Biochemist: Which surface does this binder cover? The target is an HTH arsR-type domain-containing protein from Pseudomonadota, and the design is a 94-residue minibinder.

Target: MATKKPTPSAAKAKPVAKKSAAVKKPAAKKTPAKSVKASPNDAQKGSDLDEMFDLAAETFRVMSAPMRLKIINCLCTEEKNVGQLLEEIDTTQPNMSQHLNTLFKSKILGRRREGVQIYYRIINERVVTLCRAVCTQIAIDSDIAHE

Starting binder: MSRRERRRELYEAVRDFLFDRSHAMLESATVDDYEEFARERTRQYDELVRRIREDASPRLAEFLIRNARSQRDEAIRLGRRLFERRRRRRRRRQ

A model of the two together, with the target as the first chain:
């Protein structure tokens, strides 16, 4: 039951999920009824903070996969190519490449070509800091609990 | 002291090294010489690695060392930027 295929329970449940998708509207429409007077500068400053939260949320979303956390941890001290990552992480080359591409497109990783090899490195160091904060605490706590 | 107690004390030292950035930053801020800051941080890292290899769970040792090295490198890079800013500020005030 490990596969998260989009179809298993939806196929059995039939089109009921499609009717649920039509409910997406009601809550978002209540706030616009109020007229709020703001200066253009205040509106721009609010938009800048909103944009920051959107970018941060996207970063957390990209980090929210065990495979991508493993990759970040492997790259936290030095750049590596796909072969070196596969030596440390038990997965297939196509799966590794897919996750590396996701991390690259999200600007967490950069890459450079050296001959026929592509090397990946962390370019968003705050992601490493976040991963370290969460992962090392969990690992230490888990090790203590098992003693 | 039992093995379990030594391991717990080590893990406290690991947490202090990884997460007490304000204390490490304050100590580095009182050092005018970037080279001395980097040397002291490296010495702290080397001592921690020795302790990890001696007392940490074998499953966890390399993971902790990798993360300590990552933190050391980050701290040294940040310290370099701070020392450069201080040098520029002192020149402008003269």
């Amino acid at each position: 039951m490990a596969t998260k295929k989009p179809t298993p329970s939806a196929a059995k449940a039939k089109p009921v999920a499609k009717k649920s998708a039509a409910v997406k509207k009601p809550a978002a429409k209540k706030t616009p009824a109020k007229s709020v007077k703001a200066s253009p500068n205040d509106a721009q400053k609010g938009s800048d903070l909103d944009e920051m939260f959107d970018l941060a949320a996207e970063t957390f979303r990209v980090m929210s996969a065990p495979m991508r956390l493993k990759i970040i941890n492997c790259l936290c001290t030095e750049e590596k190519n796909v072969g070196q990552l596969l030596e440390e992480i038990d997965t297939t080359q196509p799966n590794m490449s897919q996750h590396l591409n996701t991390l690259f497109k999200s600007k967490i990783l950069g890459r450079r070509r050296e001959g026929v090899q592509i090397y990946y490195r962390i370019i968003n160091e705050r992601v490493v800091t976040l991963c370290r904060a969460v992962c090392t605490q969990i690992a230490i706590d888990s090790d203590i609990a098992h003693e | 002291m039992s093995r379990r107690e030594r391991r717990r004390e080590l893990y406290e030292a690991v947490r202090d090294f990884l997460f007490d950035r304000s204390h490490a930053m304050l100590e580095s801020a009182t050092v005018d010489d970037y080279e001395e800051f980097a040397r002291e941080r490296t010495r702290q890292y080397d001592e921690l690695v020795r302790r990890i290899r001696e007392d940490a769970s074998p499953r966890l040792a390399e993971f902790l060392i990798r993360n300590a090295r990552s933190q050391r490198d980050e701290a040294i890079r940040l310290g370099r930027r701070l020392f450069e800013r201080r040098r520029r500020r002192r020149r402008r005030r003269q």

Structural biologist: It covers a mostly helical surface, running along the target's C-terminal stretch from E125 to E147 and across a neighbouring patch around N73, C76 and E88. The binder faces it mainly with helices 1 and 4. All the structures and outcomes we discuss are computed, not measured.

Biochemist: Take the starting binder as the parent sequence. What's the likely effect of the replacement N67Q?

Structural biologist: Likely a gain in binding, so it is carried forward. In helix 4, N67 hydrogen-bonds to target N73 and rests against target R132 and T136. The longer glutamine keeps only the hydrogen bond, so the contacts don't explain the gain.

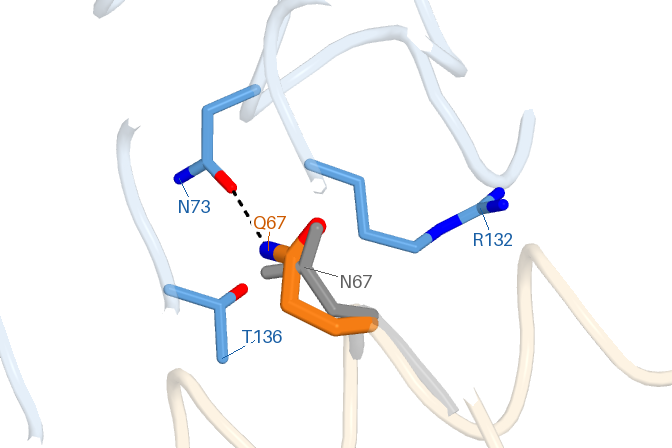
N67Q near target N73, R132 and T136, with the old side chain gray, the new one orange and target residues blue. Dashes in these pictures mark polar contacts in a single prediction; the text goes by what most predictions agree on, which may be fewer bonds.

Biochemist: Does E27R/D33E improve the fit to the target?

Structural biologist: No, predicted binding is about unchanged, and the parent sequence stays. Position 27 in helix 2 and position 33 in a loop have no lasting target contact before or after, though binder F19 loses touch with target R132.

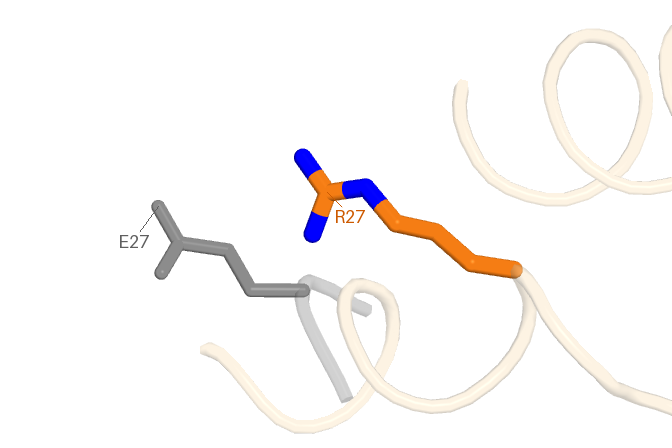
E27R, with the old binder laid onto the new pose and no target residue close enough to draw.

Biochemist: Is D20T/R21D better, worse or the same as the parent sequence?

Structural biologist: Better, by prediction, and both replacements are kept. These loop positions follow helix 1 and hold no contact with the target in either version. Any benefit is presumably indirect, perhaps through the loop's shape.

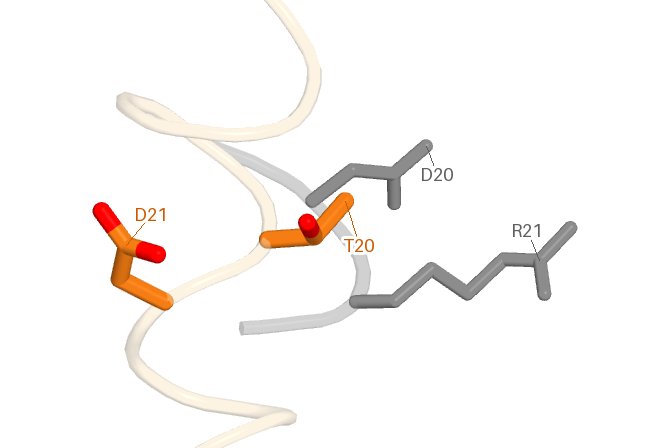
D20T/R21D, with no target residue close enough to draw.

Biochemist: What should we expect from F19L/R59P?

Structural biologist: Likely a loss in binding. The F19 ring in helix 1 lies against target R132 and A133, and R59 in helix 4 forms a salt bridge with target D143. Neither leucine nor proline maintains a contact, although binder Q67 now meets R132. Either loss could be responsible.

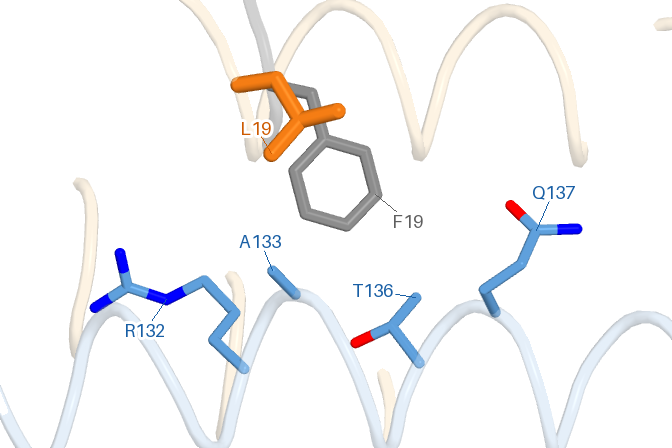
F19L near target R132, A133, T136 and Q137.

Biochemist: Does R4H/R15M/R66P improve complementarity?

Structural biologist: No, predicted binding is far worse, and the variant has no reliable placement on the target. In the parent sequence, R4 and R15 of helix 1 touch target E147 and I140, respectively. R66 lies against target N73 and C76 and pairs with E88. Proline may disrupt helix 4, but this trial can't separate the three replacements.

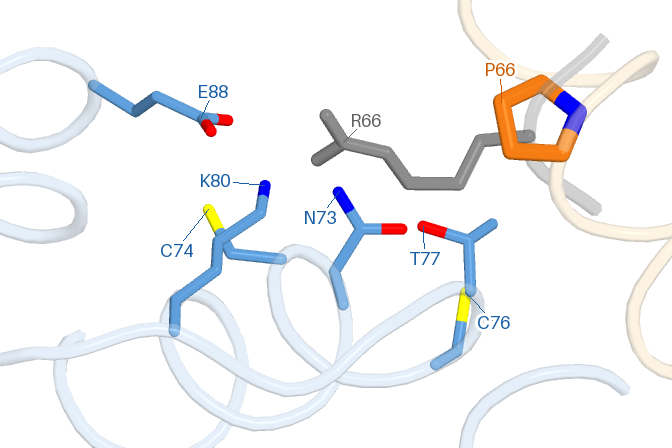
R66P near target N73, C76, K80 and E88.

Biochemist: How does R7K/M25E/L60Y compare with the parent sequence?

Structural biologist: It is predicted to be better and becomes the parent sequence. In helix 1, R7 only grazes target D143, whereas K7 forms salt bridges with both D143 and E147. Binder R3 also pairs with E147. In helix 4, Y60 keeps leucine's packing on target A139 and D143 and adds a hydrogen bond to S142. Binder S57 now bonds to D143 through its backbone instead of its side chain, while position 25 makes no contact.

Positive charge beside the acids and a ring with a hydroxyl both look well suited, though neither can take sole credit.

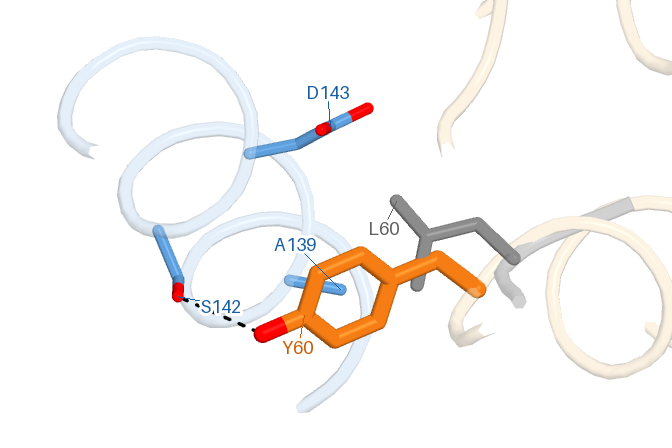
L60Y near target A139, S142 and D143.

Biochemist: What's the likely effect of R66Q/R69T/E74M?

Structural biologist: Likely a large loss in binding. All three sit in helix 4. Q66 hydrogen-bonds to the backbone of target N73 but gives up the salt bridge to E88. T69 still touches target T77. M74 trades glutamate's salt bridge with target R132 for packing on E125. Binder R3 and R4 also stop packing on target E147, so the cost may be spread across the interface.

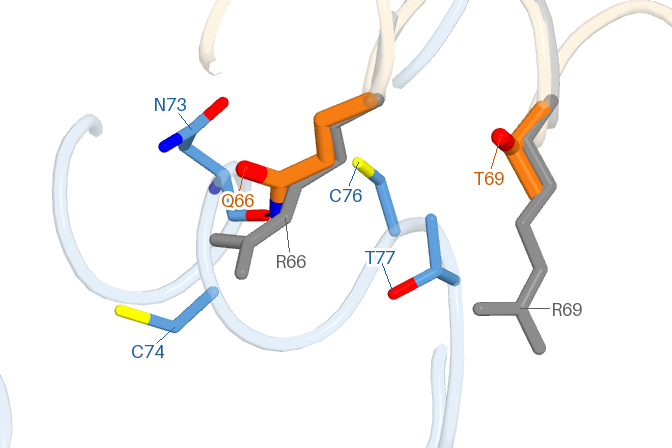
R66Q/R69T near target N73, C76 and T77, with the old binder laid onto the new pose.

Biochemist: Does Y60Q/R69L give a better fit?

Structural biologist: No, modelled binding worsens. L69 still meets target T77, and Q60 still meets target A139 and D143, but tyrosine's contact and hydrogen bond with S142 disappear. Binder R15 also lets go of target Q137 and I140. Losing the ring's reach is a plausible cause, though not an isolated one.

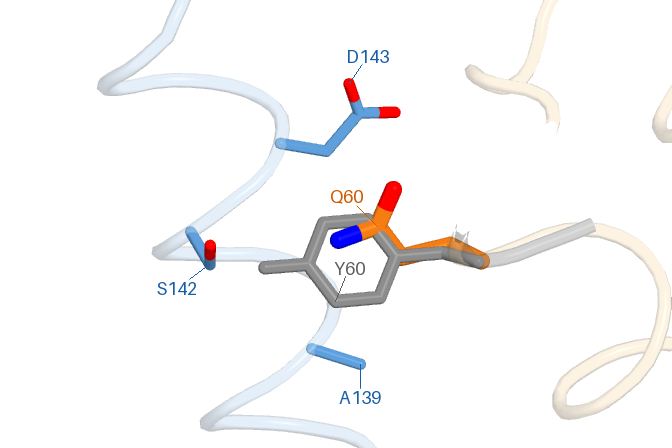
Y60Q near target A139, S142 and D143.

Biochemist: Is K7E/R69Q/Q71F better, worse or the same?

Structural biologist: Far worse in the prediction, with no dependable binding arrangement. The parent sequence has K7 paired with target D143 and E147, R69 against target T77, and Q71 against target R132. Glutamate at position 7 would face two acids, so repulsion is a reasonable suspect, although the other replacements may contribute.

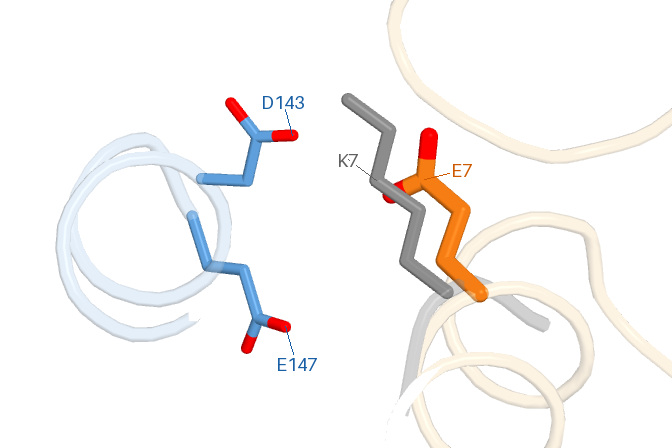
K7E near target D143 and E147.

Biochemist: What is L64N/R66A/R69L likely to do?

Structural biologist: Likely a large loss in binding, and the complex is too uncertain to read new contacts from. L64 only brushes target T136, while R66 and R69 cover the target's N73, C76 and T77 patch. Asparagine puts a polar group, and a poor helix former, into a hydrophobic stretch of helix 4. That might compound the loss of both arginines.

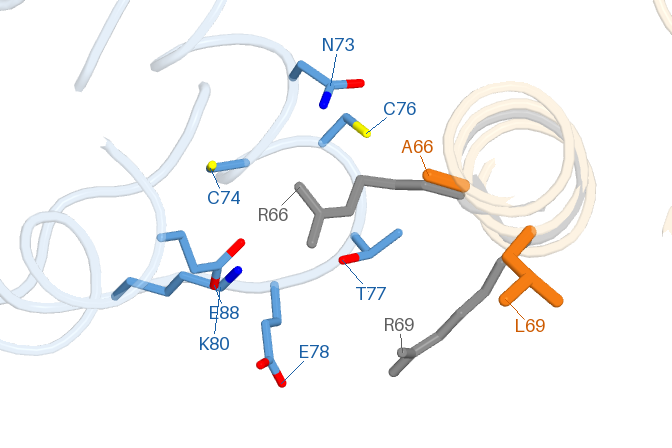
R66A/R69L near target N73, C76, T77 and E88.

Biochemist: Does Y11F/S57R/R77Y improve complementarity?

Structural biologist: No, predicted binding worsens. F11 in helix 1 retains tyrosine's packing on target I140, D143 and I144, but has no hydroxyl to bond with D143. In the loop, R57 keeps the backbone bond to D143 and adds packing there and on target H146. Y77 in helix 4 loses the salt bridge to target E125, and binder Y60 loses its bond to target S142. The added packing apparently fails to offset the polar losses.

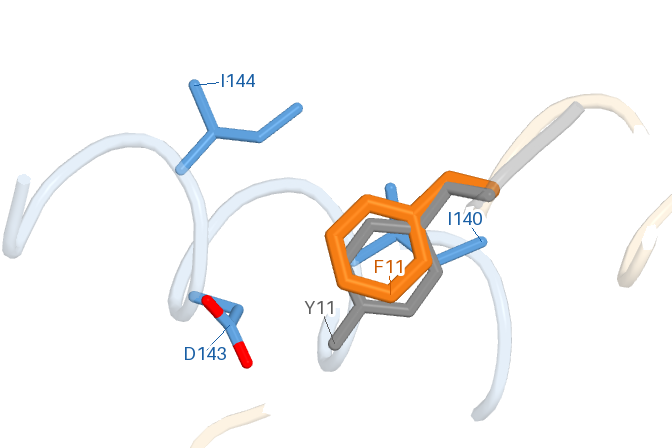
Y11F near target I140, D143 and I144.

Biochemist: Where does R8Q/Y60D/R66F stand against the parent sequence?

Structural biologist: It is predicted to be far worse, and no convincing complex emerges. R8 in helix 1 has only slight contact with target I144 to lose. Aspartate at 60 would remove the ring and put negative charge near target D143, and phenylalanine at 66 cannot pair with target E88. The charge clash is a plausible contributor.

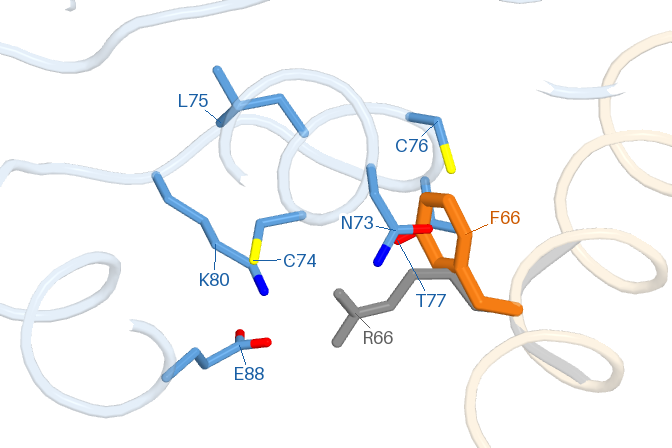
R66F near target N73, C76, K80 and E88, with the variant laid onto the earlier design's pose.

Biochemist: What's the likely effect of A24E?

Structural biologist: Likely no real change, so it isn't kept. Neither side chain at this helix 2 position engages the target. Elsewhere, binder F19 gains contact with target T136 and binder R4 loses contact with target E147.

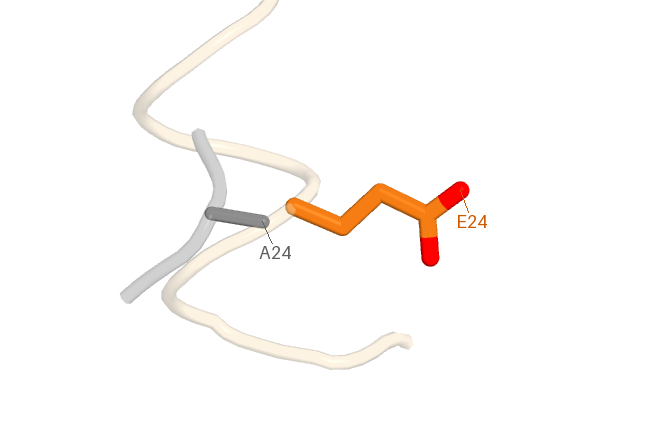
A24E, with no target residue close enough to draw.

Biochemist: Does Y11K/F63L/L64F make the surfaces match better?

Structural biologist: No, computed binding is far worse. K11 keeps contact with target I140, D143 and I144 and forms a salt bridge with D143. F64 reaches target T136, A139 and I140, where leucine only brushes T136. However, F63 lies across target N73, C135, T136 and A139, and L63 scarcely reaches that surface. Binder K7 and S57 also lose some hold on D143. I suspect the missing ring at 63 or 11, but the effects are entangled.

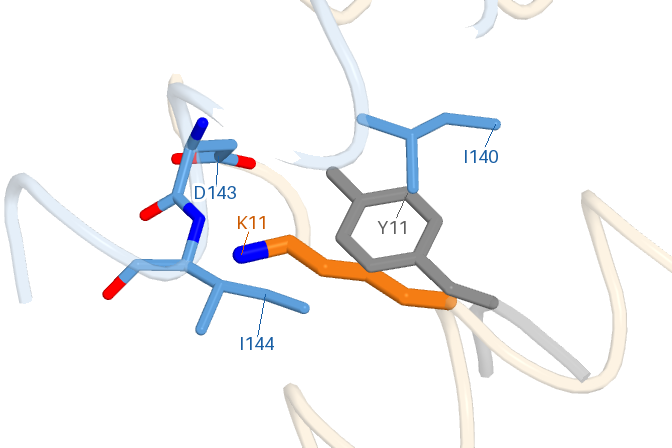
Y11K near target I140, D143 and I144.

Biochemist: Is F19Y/Y60N/R66Y better, worse or the same?

Structural biologist: Far worse, as modelled, without a trustworthy pose. The replacements add a hydroxyl to the ring beside target R132 and A133, shorten the side chain that reaches target S142, and remove the charge facing target E88. Every trial that removes Y60 has fared worse so far, but always with other replacements alongside.

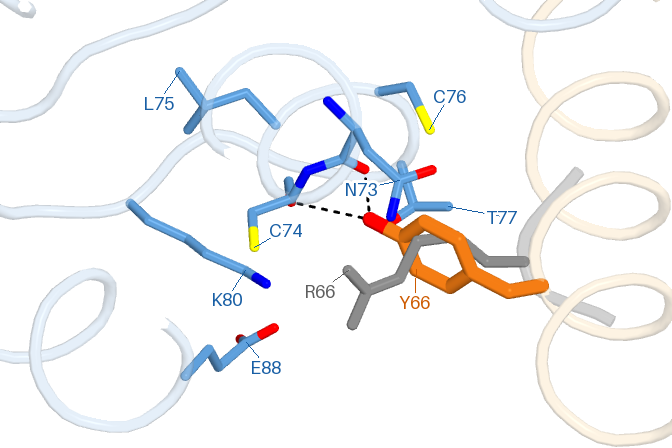
R66Y near target N73, C76, K80 and E88.

Biochemist: What should we expect from E40A/L64F/Q71R?

Structural biologist: Likely a gain in binding, and this becomes the parent sequence. F64 again extends leucine's light touch on target T136 into packing on T136, A139 and I140, now with F63 and Y11 intact. R71, like glutamine, lies against target R132, despite their like charges. Position 40 in helix 3 makes no contact. Binder Q67 and S57 gain hydrogen bonds to target R132 and D143, respectively, while binder R15 releases target Q137 and I140.

The larger ring filling a mostly nonpolar patch is an appealing explanation, but L64F is never tested alone, and its earlier combination fared far worse.

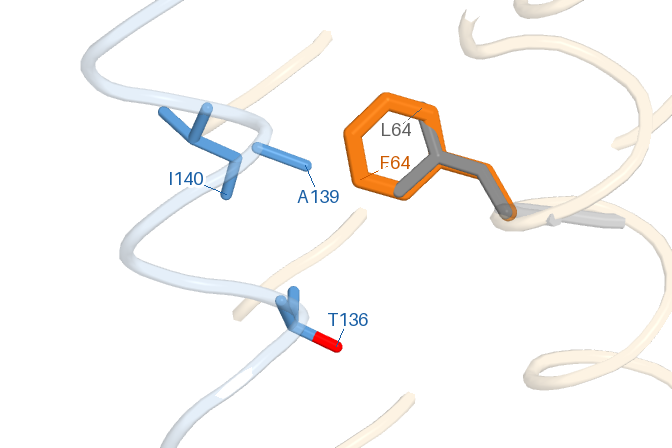
L64F near target T136, A139 and I140.

Biochemist: Does D16E/A29Y/R66I improve the fit?

Structural biologist: No, predicted binding is about the same, and the parent sequence stays. Positions 16 in helix 1 and 29 in a loop don't engage the target. I66 loses the salt bridge to target E88 and only skims N73, C76 and T77, but it also removes a positive charge near target K80. So R66 seems dispensable here, and the earlier large losses can't simply be blamed on its missing salt bridge.

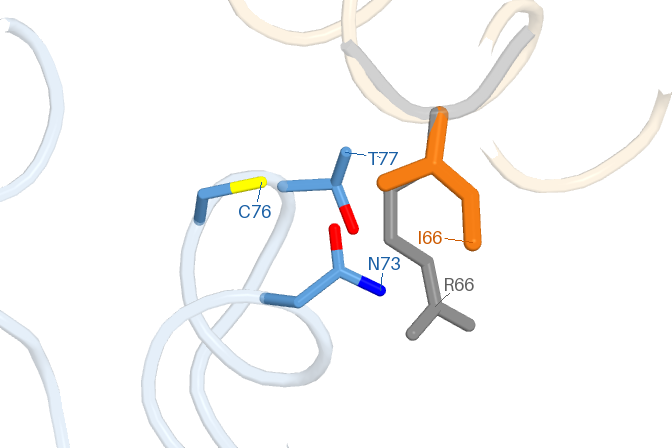
R66I near target N73, C76 and T77, with the old binder laid onto the new pose.

Biochemist: Is A56K better, worse or the same as the parent sequence?

Structural biologist: Worse, by prediction. This loop alanine just brushes target D143, and lysine makes no lasting contact despite its opposite charge. Binder S57 loses its backbone bond to D143, K7 stops packing there, and F63 leaves target A139. Binder R15 and R59 gain contacts with target I140 and H146, but the bulkier residue seems to unsettle the fit overall.

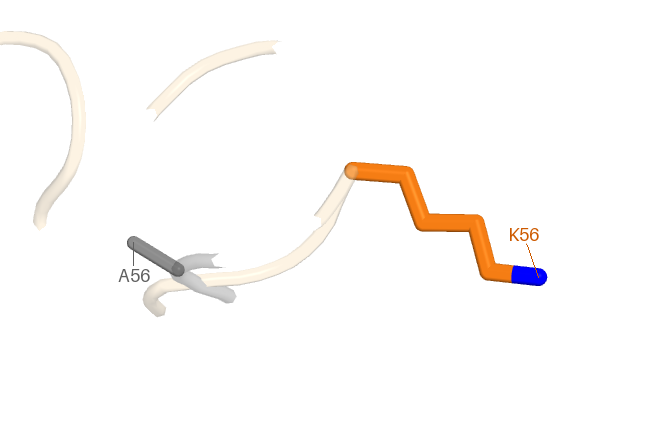
A56K, with the old binder laid onto the new pose and no target residue close enough to draw.

Biochemist: Which design comes out best overall?

Structural biologist: The one carrying R7K/D20T/R21D/M25E/E40A/L60Y/L64F/N67Q/Q71R. It is predicted to bind far better than the starting binder, with a confidently modelled interface.

Final binder: MSRRERKRELYEAVRDFLFTDSHAELESATVDDYEEFARARTRQYDELVRRIREDASPRYAEFFIRQARSRRDEAIRLGRRLFERRRRRRRRRQ

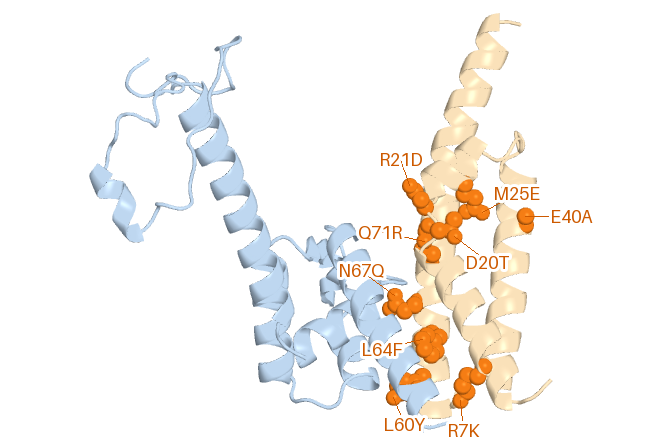
The whole final complex, with the target pale blue, the binder pale orange and side chains that differ from the start as orange spheres.

Biochemist: So what does this target want from a binder?

Structural biologist: The predictions favor aromatic coverage of its C-terminal helix. Binder F63 and F64 cover the surface around target T136 and A139, while L18 and F19 sit by target R132 and T136. Tyrosines at binder positions 11 and 60 combine packing with hydrogen bonds to target D143 and S142, respectively.

Around that core, they favor matched charges: binder R3 and K7 at the acidic D143 and E147 end, binder E74 opposite target R132, and binder R77 opposite target E125. Binder Q67 and S70 link the target's N73 and C76 patch to its R132 through hydrogen bonds. Position 66 can take arginine or, in the combination tried, isoleucine.

The predictions argue against acids facing target D143, smaller side chains in place of the interface rings, proline in helix 4, and lysine at binder position 56. Apart from that last point, these warnings are inferences from replacements made in groups.